Designing a nanobody against an Anaerolineae nucleotidyltransferase family protein

The target is a nucleotidyltransferase family protein from an Anaerolineae bacterium, possibly a single domain of it.

Target sequence: MKTQTNVGLGIADIIGNKRDEVLALANKHGAYNVRVFGSVARNEAMPNSDVDFLVEWDFARISPWGGAGLDIELRELLGRSVDVVTIEDLHPLMRSSVLEEAITL

Starting nanobody, numbered sequentially along the chain: QVQLVESGGGLVQAGGSLRLSCAASGSSISNYWMGWYRQAPGKQRDFLAVISPLDVTAYADSVKGRFTISRDNAKNTAYLQMNSLKVEDTAVYYCAASEADDLDDVYWGQGTQVTVSS

The two are predicted to dock like this:
């Protein structure tokens, strides 16, 4: 019997105990409804995989650096590349699958 | 309180390069976010690039790969290296800064004109 060798990383591995810090950084830049999607949400991430975040922006509170600022601070916190997007940033063909797999933090 | 003065703007041919400087005074920039915006006539001010106090950078898609933000804390100066310039890069370029702890207060320079001719 062939052993299962594809051990992927998930939210517990990548975000771990930093959930509250992620949410605090999002709030600092005016983002809310923070979700993770992609390989991390599917437990398929590699040690150097990007973390895909789905957010909503409160434009009354958005920081001067907006999505770029949040991207930077999440990269600093997590030690890896991130991608911070809204549902409207996603290609229309991807939206339903991303929403189905997305996990609220 | 920080004051910002941009320099290095001017006339350049399409395909050329230009380096902008943003000299800061009044405070050390070591605990500041530093960034660049531009504004073409009749348009809104557009974000281009930002560098964090930890020297992590991000760019607008329209300039990624062509522009590089950097800083030299010893000289209290931020830079924007602009390569492969296009006519649509013609604008007034603004340096901006905010303290790491207070993103709501943004300090702006007076701007420097960049004109890209075909």
């Amino acid at each position: 019997m062939k052993t299962q060798t594809n051990v992927g990383l998930g939210i517990a591995d990548i975000i771990g105990n930093k959930r509250d810090e992620v949410l605090a950084l999002a709030n600092k830049h005016g983002a809310y409804n923070v979700r993770v999607f992609g390989s991390v949400a599917r437990n398929e991430a590699m040690p150097n995989s990007d973390v895909d975040f789905l957010v909503e922006w409160d434009f009354a509170r958005i920081s001067p650096w907006g999505g770029a600022g949040l991207d930077i601070e999440l990269r600093e916190l997590l030690g890896r590349s991130v991608d911070v997007v809204t549902i409207e940033d996603l290609h229309p063909l991807m939206r339903s699958s991303v929403l189905e797999e997305a996990i609220t933090l | 309180q920080v004051q910002l003065v941009e320099s290095g703007g001017g006339l350049v041919q399409a395909g050329g390069s230009l380096r902008l400087s943003c000299a800061a005074s009044g405070s050390s920039i070591s605990n500041y976010w530093m960034g660049w915006y531009r504004q073409a006539p009749g348009k809104q001010r557009d974000f281009l690039a930002v560098i964090s106090p930890l020297d992590v950078t991000a760019y607008a898609d329209s300039v990624k790969g062509r522009f590089t933000i950097s800083r030299d804390n010893a000289k209290n100066t931020a830079y924007l290296q602009m390569n492969s310039l296009k006519v649509e890069d013609t604008a007034v370029y603004y340096c901006a800064a905010s303290e790491a702890d207070d993103l709501d207060d943004v300090y702006w320079g007076q701007g420097t004109q960049v004109t890209v001719s075909s």

All structures and binding outcomes here are computed predictions, with nothing measured in the lab.

Q: The parent sequence, meaning the best design so far, begins as the starting nanobody. What happens when round 1 changes its Gly35 to Thr and Ser98 to Phe?

A: The modelled interface deteriorates sharply, and no reliable bound structure emerges. Gly35 originally grazes the target's Trp65, while Ser98 hydrogen-bonds to it. Either larger side chain could be crowding that tryptophan.

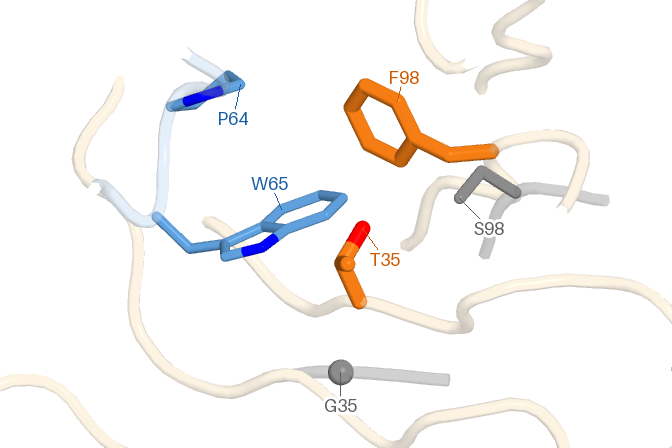
Gly35 to Thr and Ser98 to Phe near target Pro64 and Trp65, with old side chains gray, new ones orange and target residues blue. In every panel, a dashed line is a polar contact in that particular model; the discussion ignores those that don't recur across predictions.

Q: Round 2 changes Ser98 to Ala and Leu103 to Phe. How does this pair fare?

A: Predicted binding is about the same. Ala98 loses the hydrogen bond to target Trp65, while Phe103 keeps leucine's contacts with target Lys28 and Ser63 and adds His29, Pro64 and Trp65. The binder's Trp33 also reaches His29, and its Asp101 forms a salt bridge with Lys28. Gains and losses may cancel.

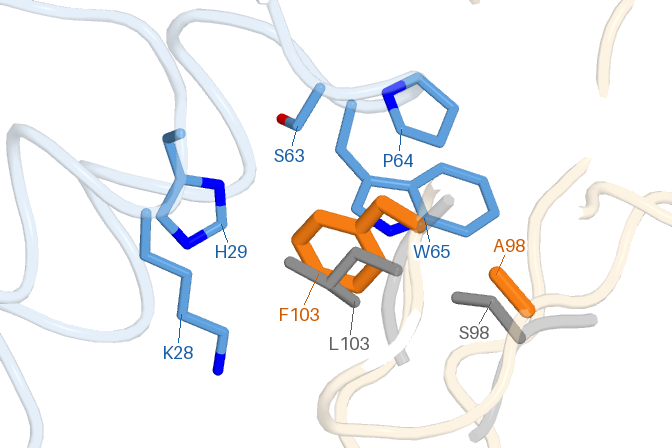
Ser98 to Ala and Leu103 to Phe, with target Lys28, His29, Ser63, Pro64 and Trp65.

Q: What does Val106 to Leu, in CDR3, do in round 3?

A: Predicted affinity rises, and Leu106 joins the parent sequence. Valine rests against target Pro64, whereas the longer leucine also reaches Trp65, probably burying more of this nonpolar loop surface.

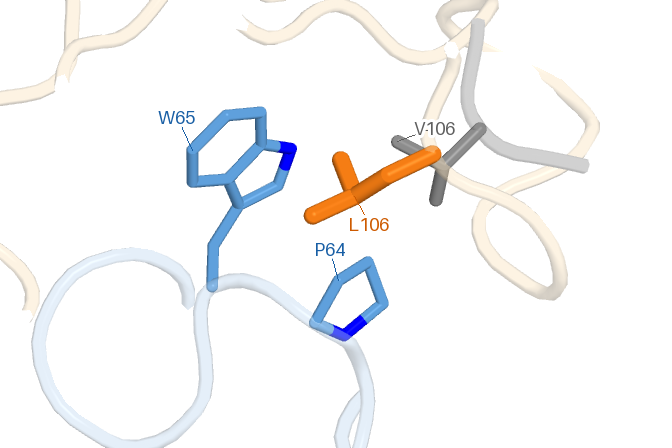
Val106 to Leu beside target Pro64 and Trp65.

Q: Round 4 combines Gly35 to Gln with Leu106 to Ile. What follows?

A: The design scores far below the parent sequence, without a dependable binding pose. Isoleucine may fit target Pro64 and Trp65 less well than leucine. However, both pairs that enlarge Gly35 fare badly, hinting at little room there.

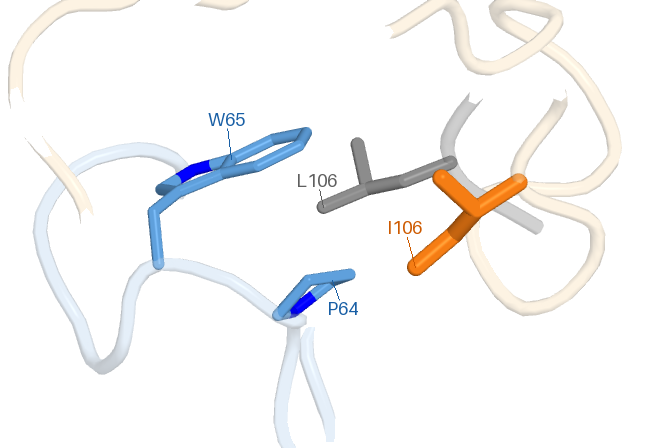
Leu106 to Ile beside target Pro64 and Trp65.

Q: How about Leu54 to Met and Leu103 to Asp in round 5?

A: Predicted affinity hardly moves. Met54, in CDR2, lies against target Glu76 as leucine does. Asp103 gives up the contacts with target Lys28 and Ser63, suggesting that they contribute little.

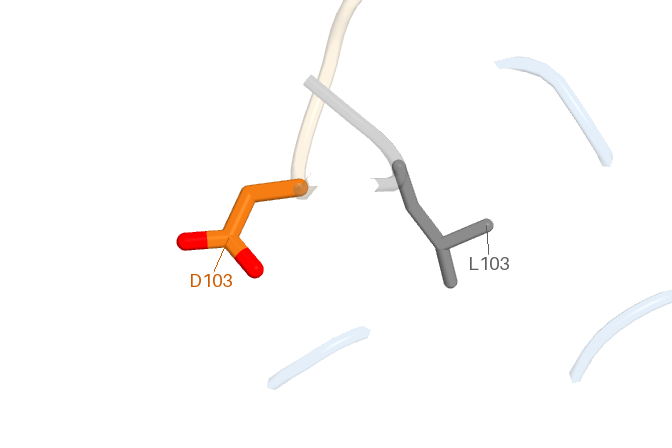
Leu103 to Asp, with the old binder overlaid on the new pose and no target residue near enough to draw.

Q: Round 6 changes only Leu54 to Asn. What is the effect?

A: The design scores level with the parent sequence. The polar asparagine only brushes target Glu76, so leucine's closer contact seems dispensable.

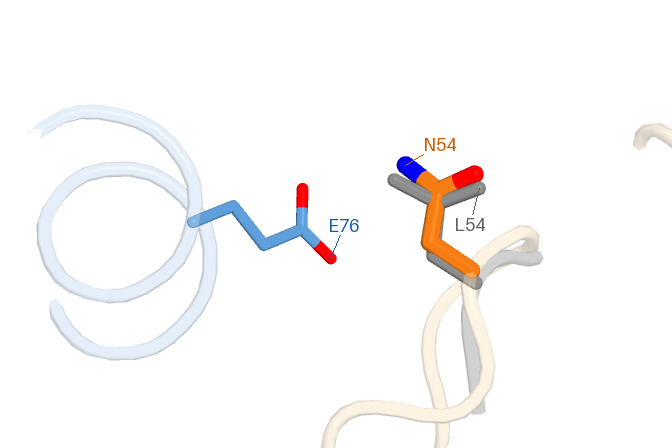
Leu54 to Asn beside target Glu76.

Q: What comes of Trp33 to Asn, in CDR1, in round 7?

A: Predicted binding is much weaker, and the nanobody cannot be placed reliably. Trp33 spans target Trp65, Gly69, Ile72 and Glu73, bridging loop and helix. A small amide probably cannot replace that broad aromatic surface.

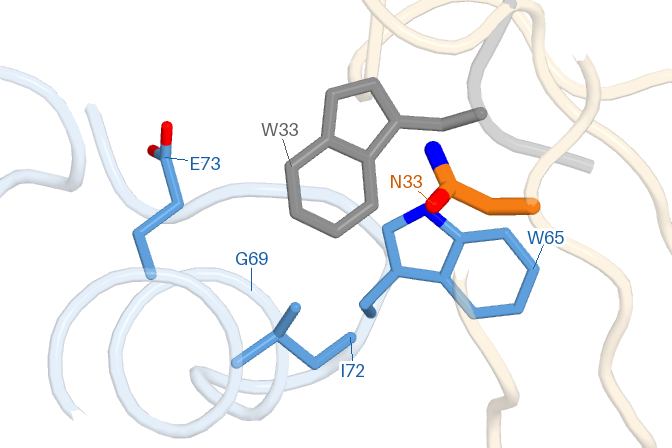
Trp33 to Asn, with target Trp65, Gly69, Ile72 and Glu73.

Q: In round 8, how does Ala100 to Gln in CDR3 compare?

A: Expected affinity is essentially unchanged. Alanine skims target Lys28, and the glutamine variant gains a backbone hydrogen bond to it with no evident benefit.

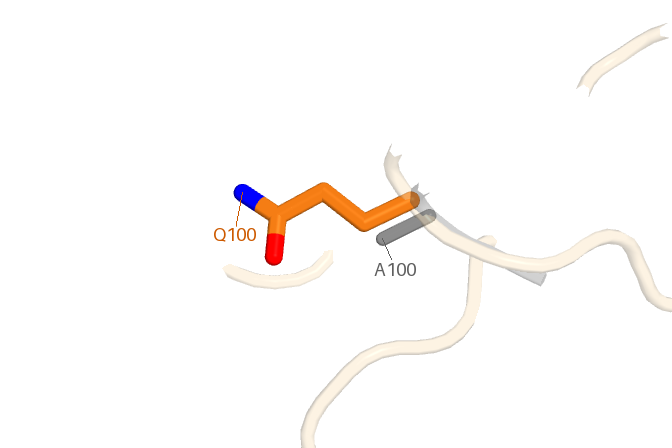
Ala100 to Gln, with no target residue close enough to be shown.

Q: Round 9 brings Val56 to Met and Asp104 to Ser. What is the result?

A: The modelled interface improves, and both replacements carry forward. Met56 keeps valine's contacts with target Ile72 and Glu76 and extends to Arg75, plausibly because a long, flexible side chain can lie along the helix. Neither residue at 104 holds a lasting contact, but removing the charge could also matter.

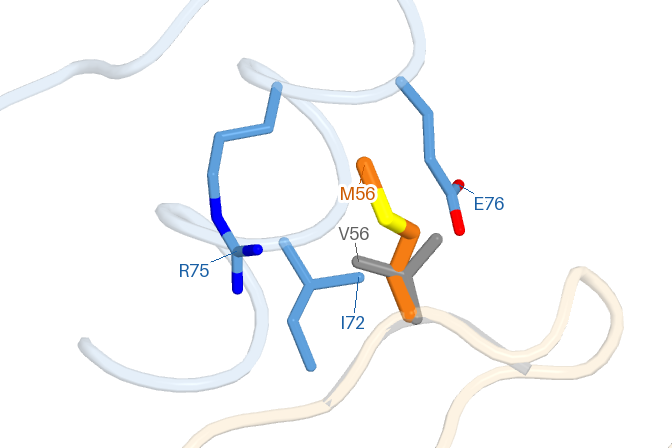
Val56 to Met, with target Ile72, Arg75 and Glu76.

Q: Round 10 stays in CDR2, with Thr57 to Ala and Ala58 to Tyr. How does it score?

A: It scores above the parent sequence, which takes on both replacements. Position 57 keeps its hydrogen bond to target Arg75, since that bond uses the binder's backbone. Tyr58 covers target Ala68 and Ile72, as alanine does, and also reaches Asp71. The added coverage is a plausible cause, though the pair arrives together.

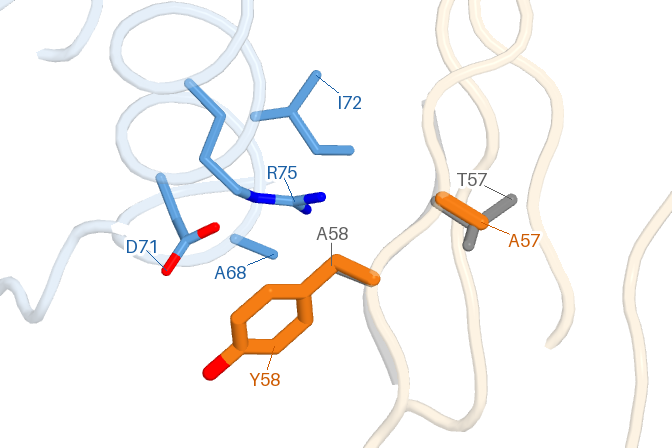
Thr57 to Ala and Ala58 to Tyr, with target Ala68, Asp71, Ile72 and Arg75.

Q: What if round 11 changes Tyr58 to Ala and Asp101 to Ser?

A: Predicted affinity falls. Ala58 still meets target Ala68 and Ile72 but loses Asp71. Position 101 has no persistent contact before or after, making the missing ring the likelier cause.

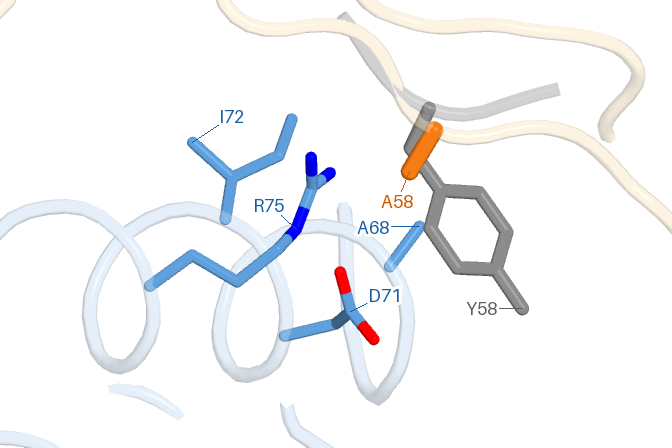
Tyr58 to Ala, with target Ala68, Asp71, Ile72 and Arg75.

Q: Round 12 pairs Met56 to Leu with Tyr58 to Ala. Where does that land?

A: It lands below the parent sequence. Leu56 preserves methionine's contacts with target Ile72, Arg75 and Glu76, while Ala58 again falls short of Asp71. This points toward position 58 without clearing leucine.

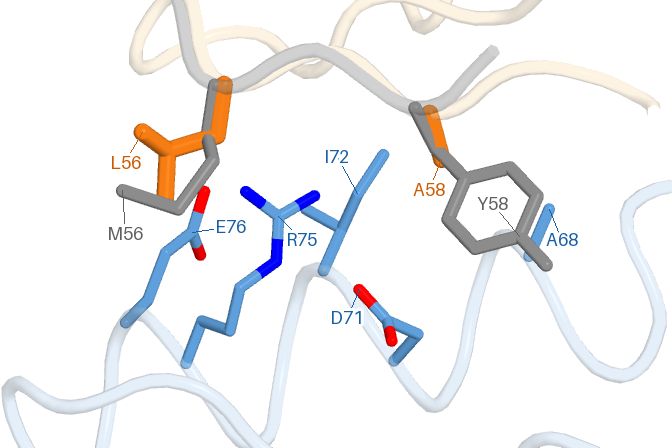
Met56 to Leu and Tyr58 to Ala, with target Ala68, Asp71, Ile72, Arg75 and Glu76.

Q: What do Leu54 to Arg and Ala96 to Gly do in round 13?

A: Together they are expected to reduce affinity. Arg54 keeps the contact with target Glu76 and adds a salt bridge, while position 96, in CDR3, only grazes target Trp65 either way. The contacts do not explain the decline, though glycine might loosen the loop's base.

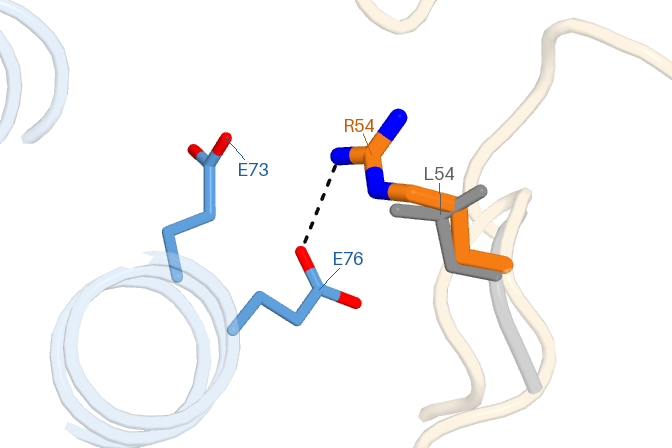
Leu54 to Arg near target Glu73 and Glu76.

Q: Round 14 tries Val50 to Ala in CDR2. What happens?

A: Predicted binding is weaker. Both residues touch target Trp65, but alanine has two fewer carbons and probably fills the space beside the ring less snugly.

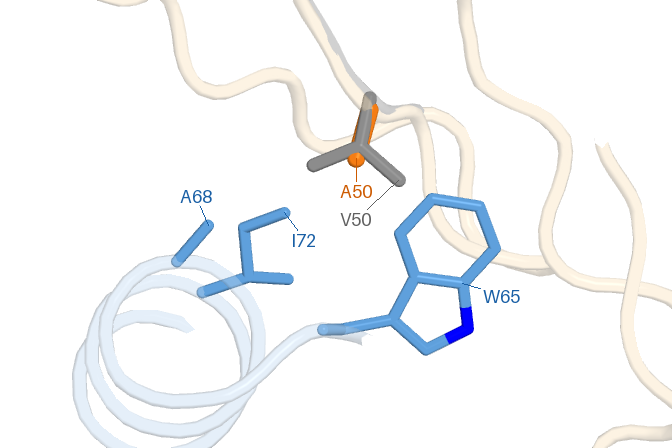
Val50 to Ala, with target Trp65, Ala68 and Ile72.

Q: How does Tyr58 to Arg fare in round 15?

A: Predicted affinity falls steeply. Arginine retains tyrosine's contacts with target Ala68, Asp71 and Ile72 and forms a salt bridge with Asp71, but it also comes up against the target's positive Arg75. Repulsion and the loss of the flat ring may outweigh the new attraction.

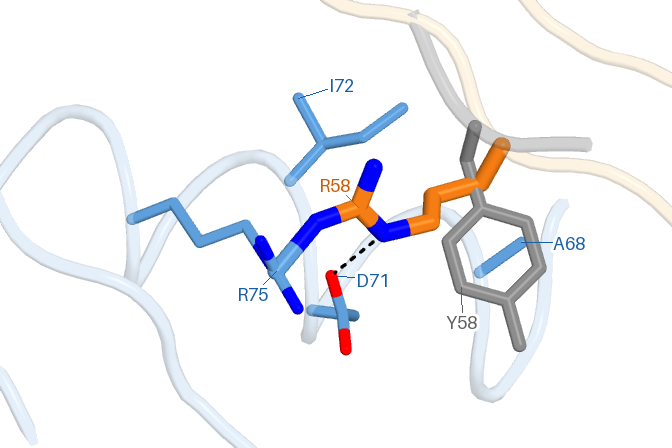
Tyr58 to Arg, with target Ala68, Asp71, Ile72 and Arg75.

Q: Round 16 changes Leu103 to Trp and Ser104 to Pro. What is the outcome?

A: The design scores about even with the parent sequence. Trp103 extends beyond target Lys28 and Ser63 to His29, Pro64 and Trp65, while position 104 still has no stable contact. The binder's Ser98 stops nestling against Trp65. As with phenylalanine, a wider footprint at 103 brings no net gain.

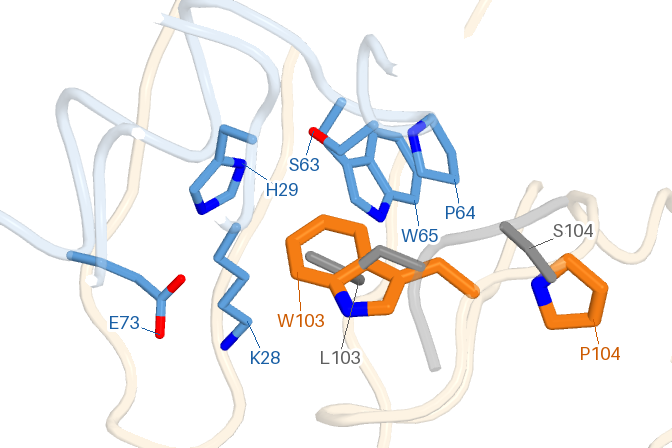
Leu103 to Trp and Ser104 to Pro, with target Lys28, His29, Ser63, Pro64, Trp65 and Glu73.

Q: And Tyr58 to Glu, in round 17?

A: The modelled interface deteriorates. Glutamate still touches target Ala68 and Ile72 and gains a salt bridge with Arg75, but it no longer rests on Asp71 and puts a like charge near it. With opposite target charges so close together, either charge on the binder apparently meets some repulsion.

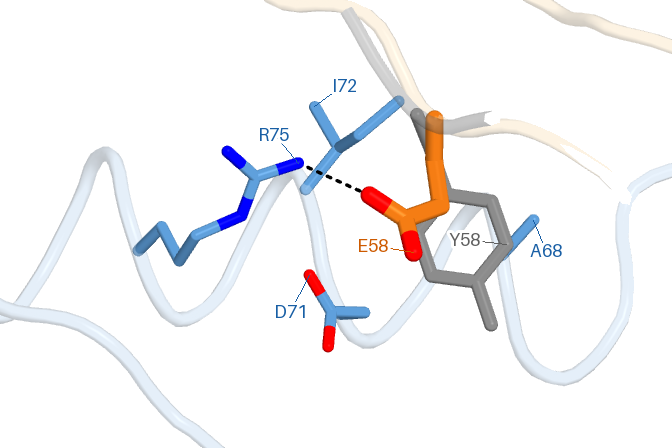
Tyr58 to Glu, with target Ala68, Asp71, Ile72 and Arg75.

Q: Round 18 combines Tyr58 to Val with Ala100 to Gln. How do they do?

A: Predicted binding is far weaker. Val58 touches target Ala68 and Ile72 but misses Asp71, and the binder's Ala57 loses its backbone hydrogen bond to Arg75. Gln100, like alanine, merely skims target Lys28 and was neutral alone earlier. Valine is therefore the likelier cause, perhaps because its branching near the backbone displaces CDR2.

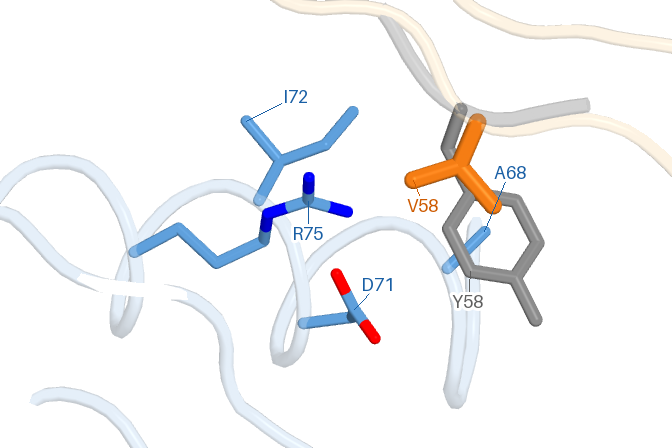
Tyr58 to Val, with target Ala68, Asp71, Ile72 and Arg75.

Q: What about Tyr58 to Ala with Glu99 to Asp in round 19?

A: This pair is expected to reduce affinity. Neither acid at 99, in CDR3, engages the target consistently, and Ala58 again loses target Asp71. The same decline with different partner replacements suggests that tyrosine matters.

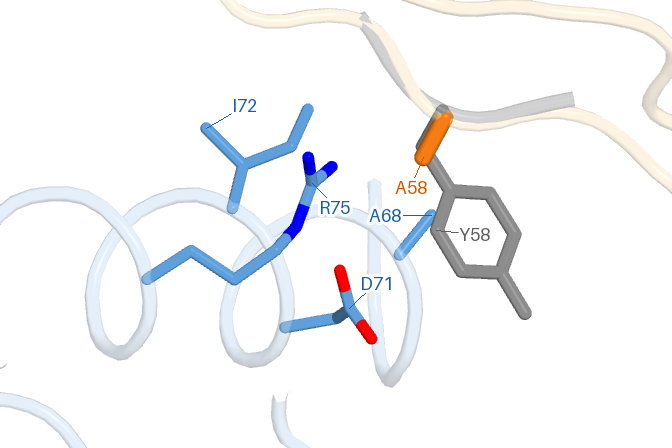
Tyr58 to Ala, with target Ala68, Asp71, Ile72 and Arg75.

The best design overall comes from round 10 and carries Val56 to Met, Thr57 to Ala, Ala58 to Tyr, Asp104 to Ser and Val106 to Leu. It scores far above the starting nanobody, with a confidently modelled interface.

Final sequence: QVQLVESGGGLVQAGGSLRLSCAASGSSISNYWMGWYRQAPGKQRDFLAVISPLDMAYYADSVKGRFTISRDNAKNTAYLQMNSLKVEDTAVYYCAASEADDLSDLYWGQGTQVTVSS

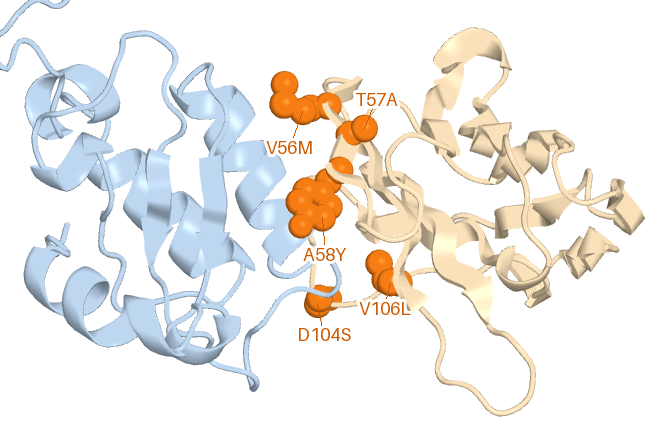
The final complex, with the target pale blue, the binder pale orange and side chains that differ from the start as orange spheres.

The predictions favor a binder that surrounds the target's Trp65 and covers the neighboring helix from Ala68 to Glu76. The binder's Trp33 supplies a broad aromatic bridge between them. Around Trp65, Val50 and Leu106 provide well-sized nonpolar side chains, alongside framework Tyr37 and Phe47 and the hydrogen-bonding Ser98. Gly35 is probably best left small.

Along the helix, the predictions favor the neutral ring of Tyr58 over small or charged residues, with a long nonpolar side chain such as Met56 nearby. Hydrogen bonds from Ser52 to target Glu76 and from the backbone at 57 to target Arg75 complete the modelled fit. Binder positions 100 and 103 appear tolerant, as does 54 with uncharged residues. The changes to avoid are shrinking Trp33 or Val50, crowding target Trp65, and placing a charge between target Asp71 and Arg75.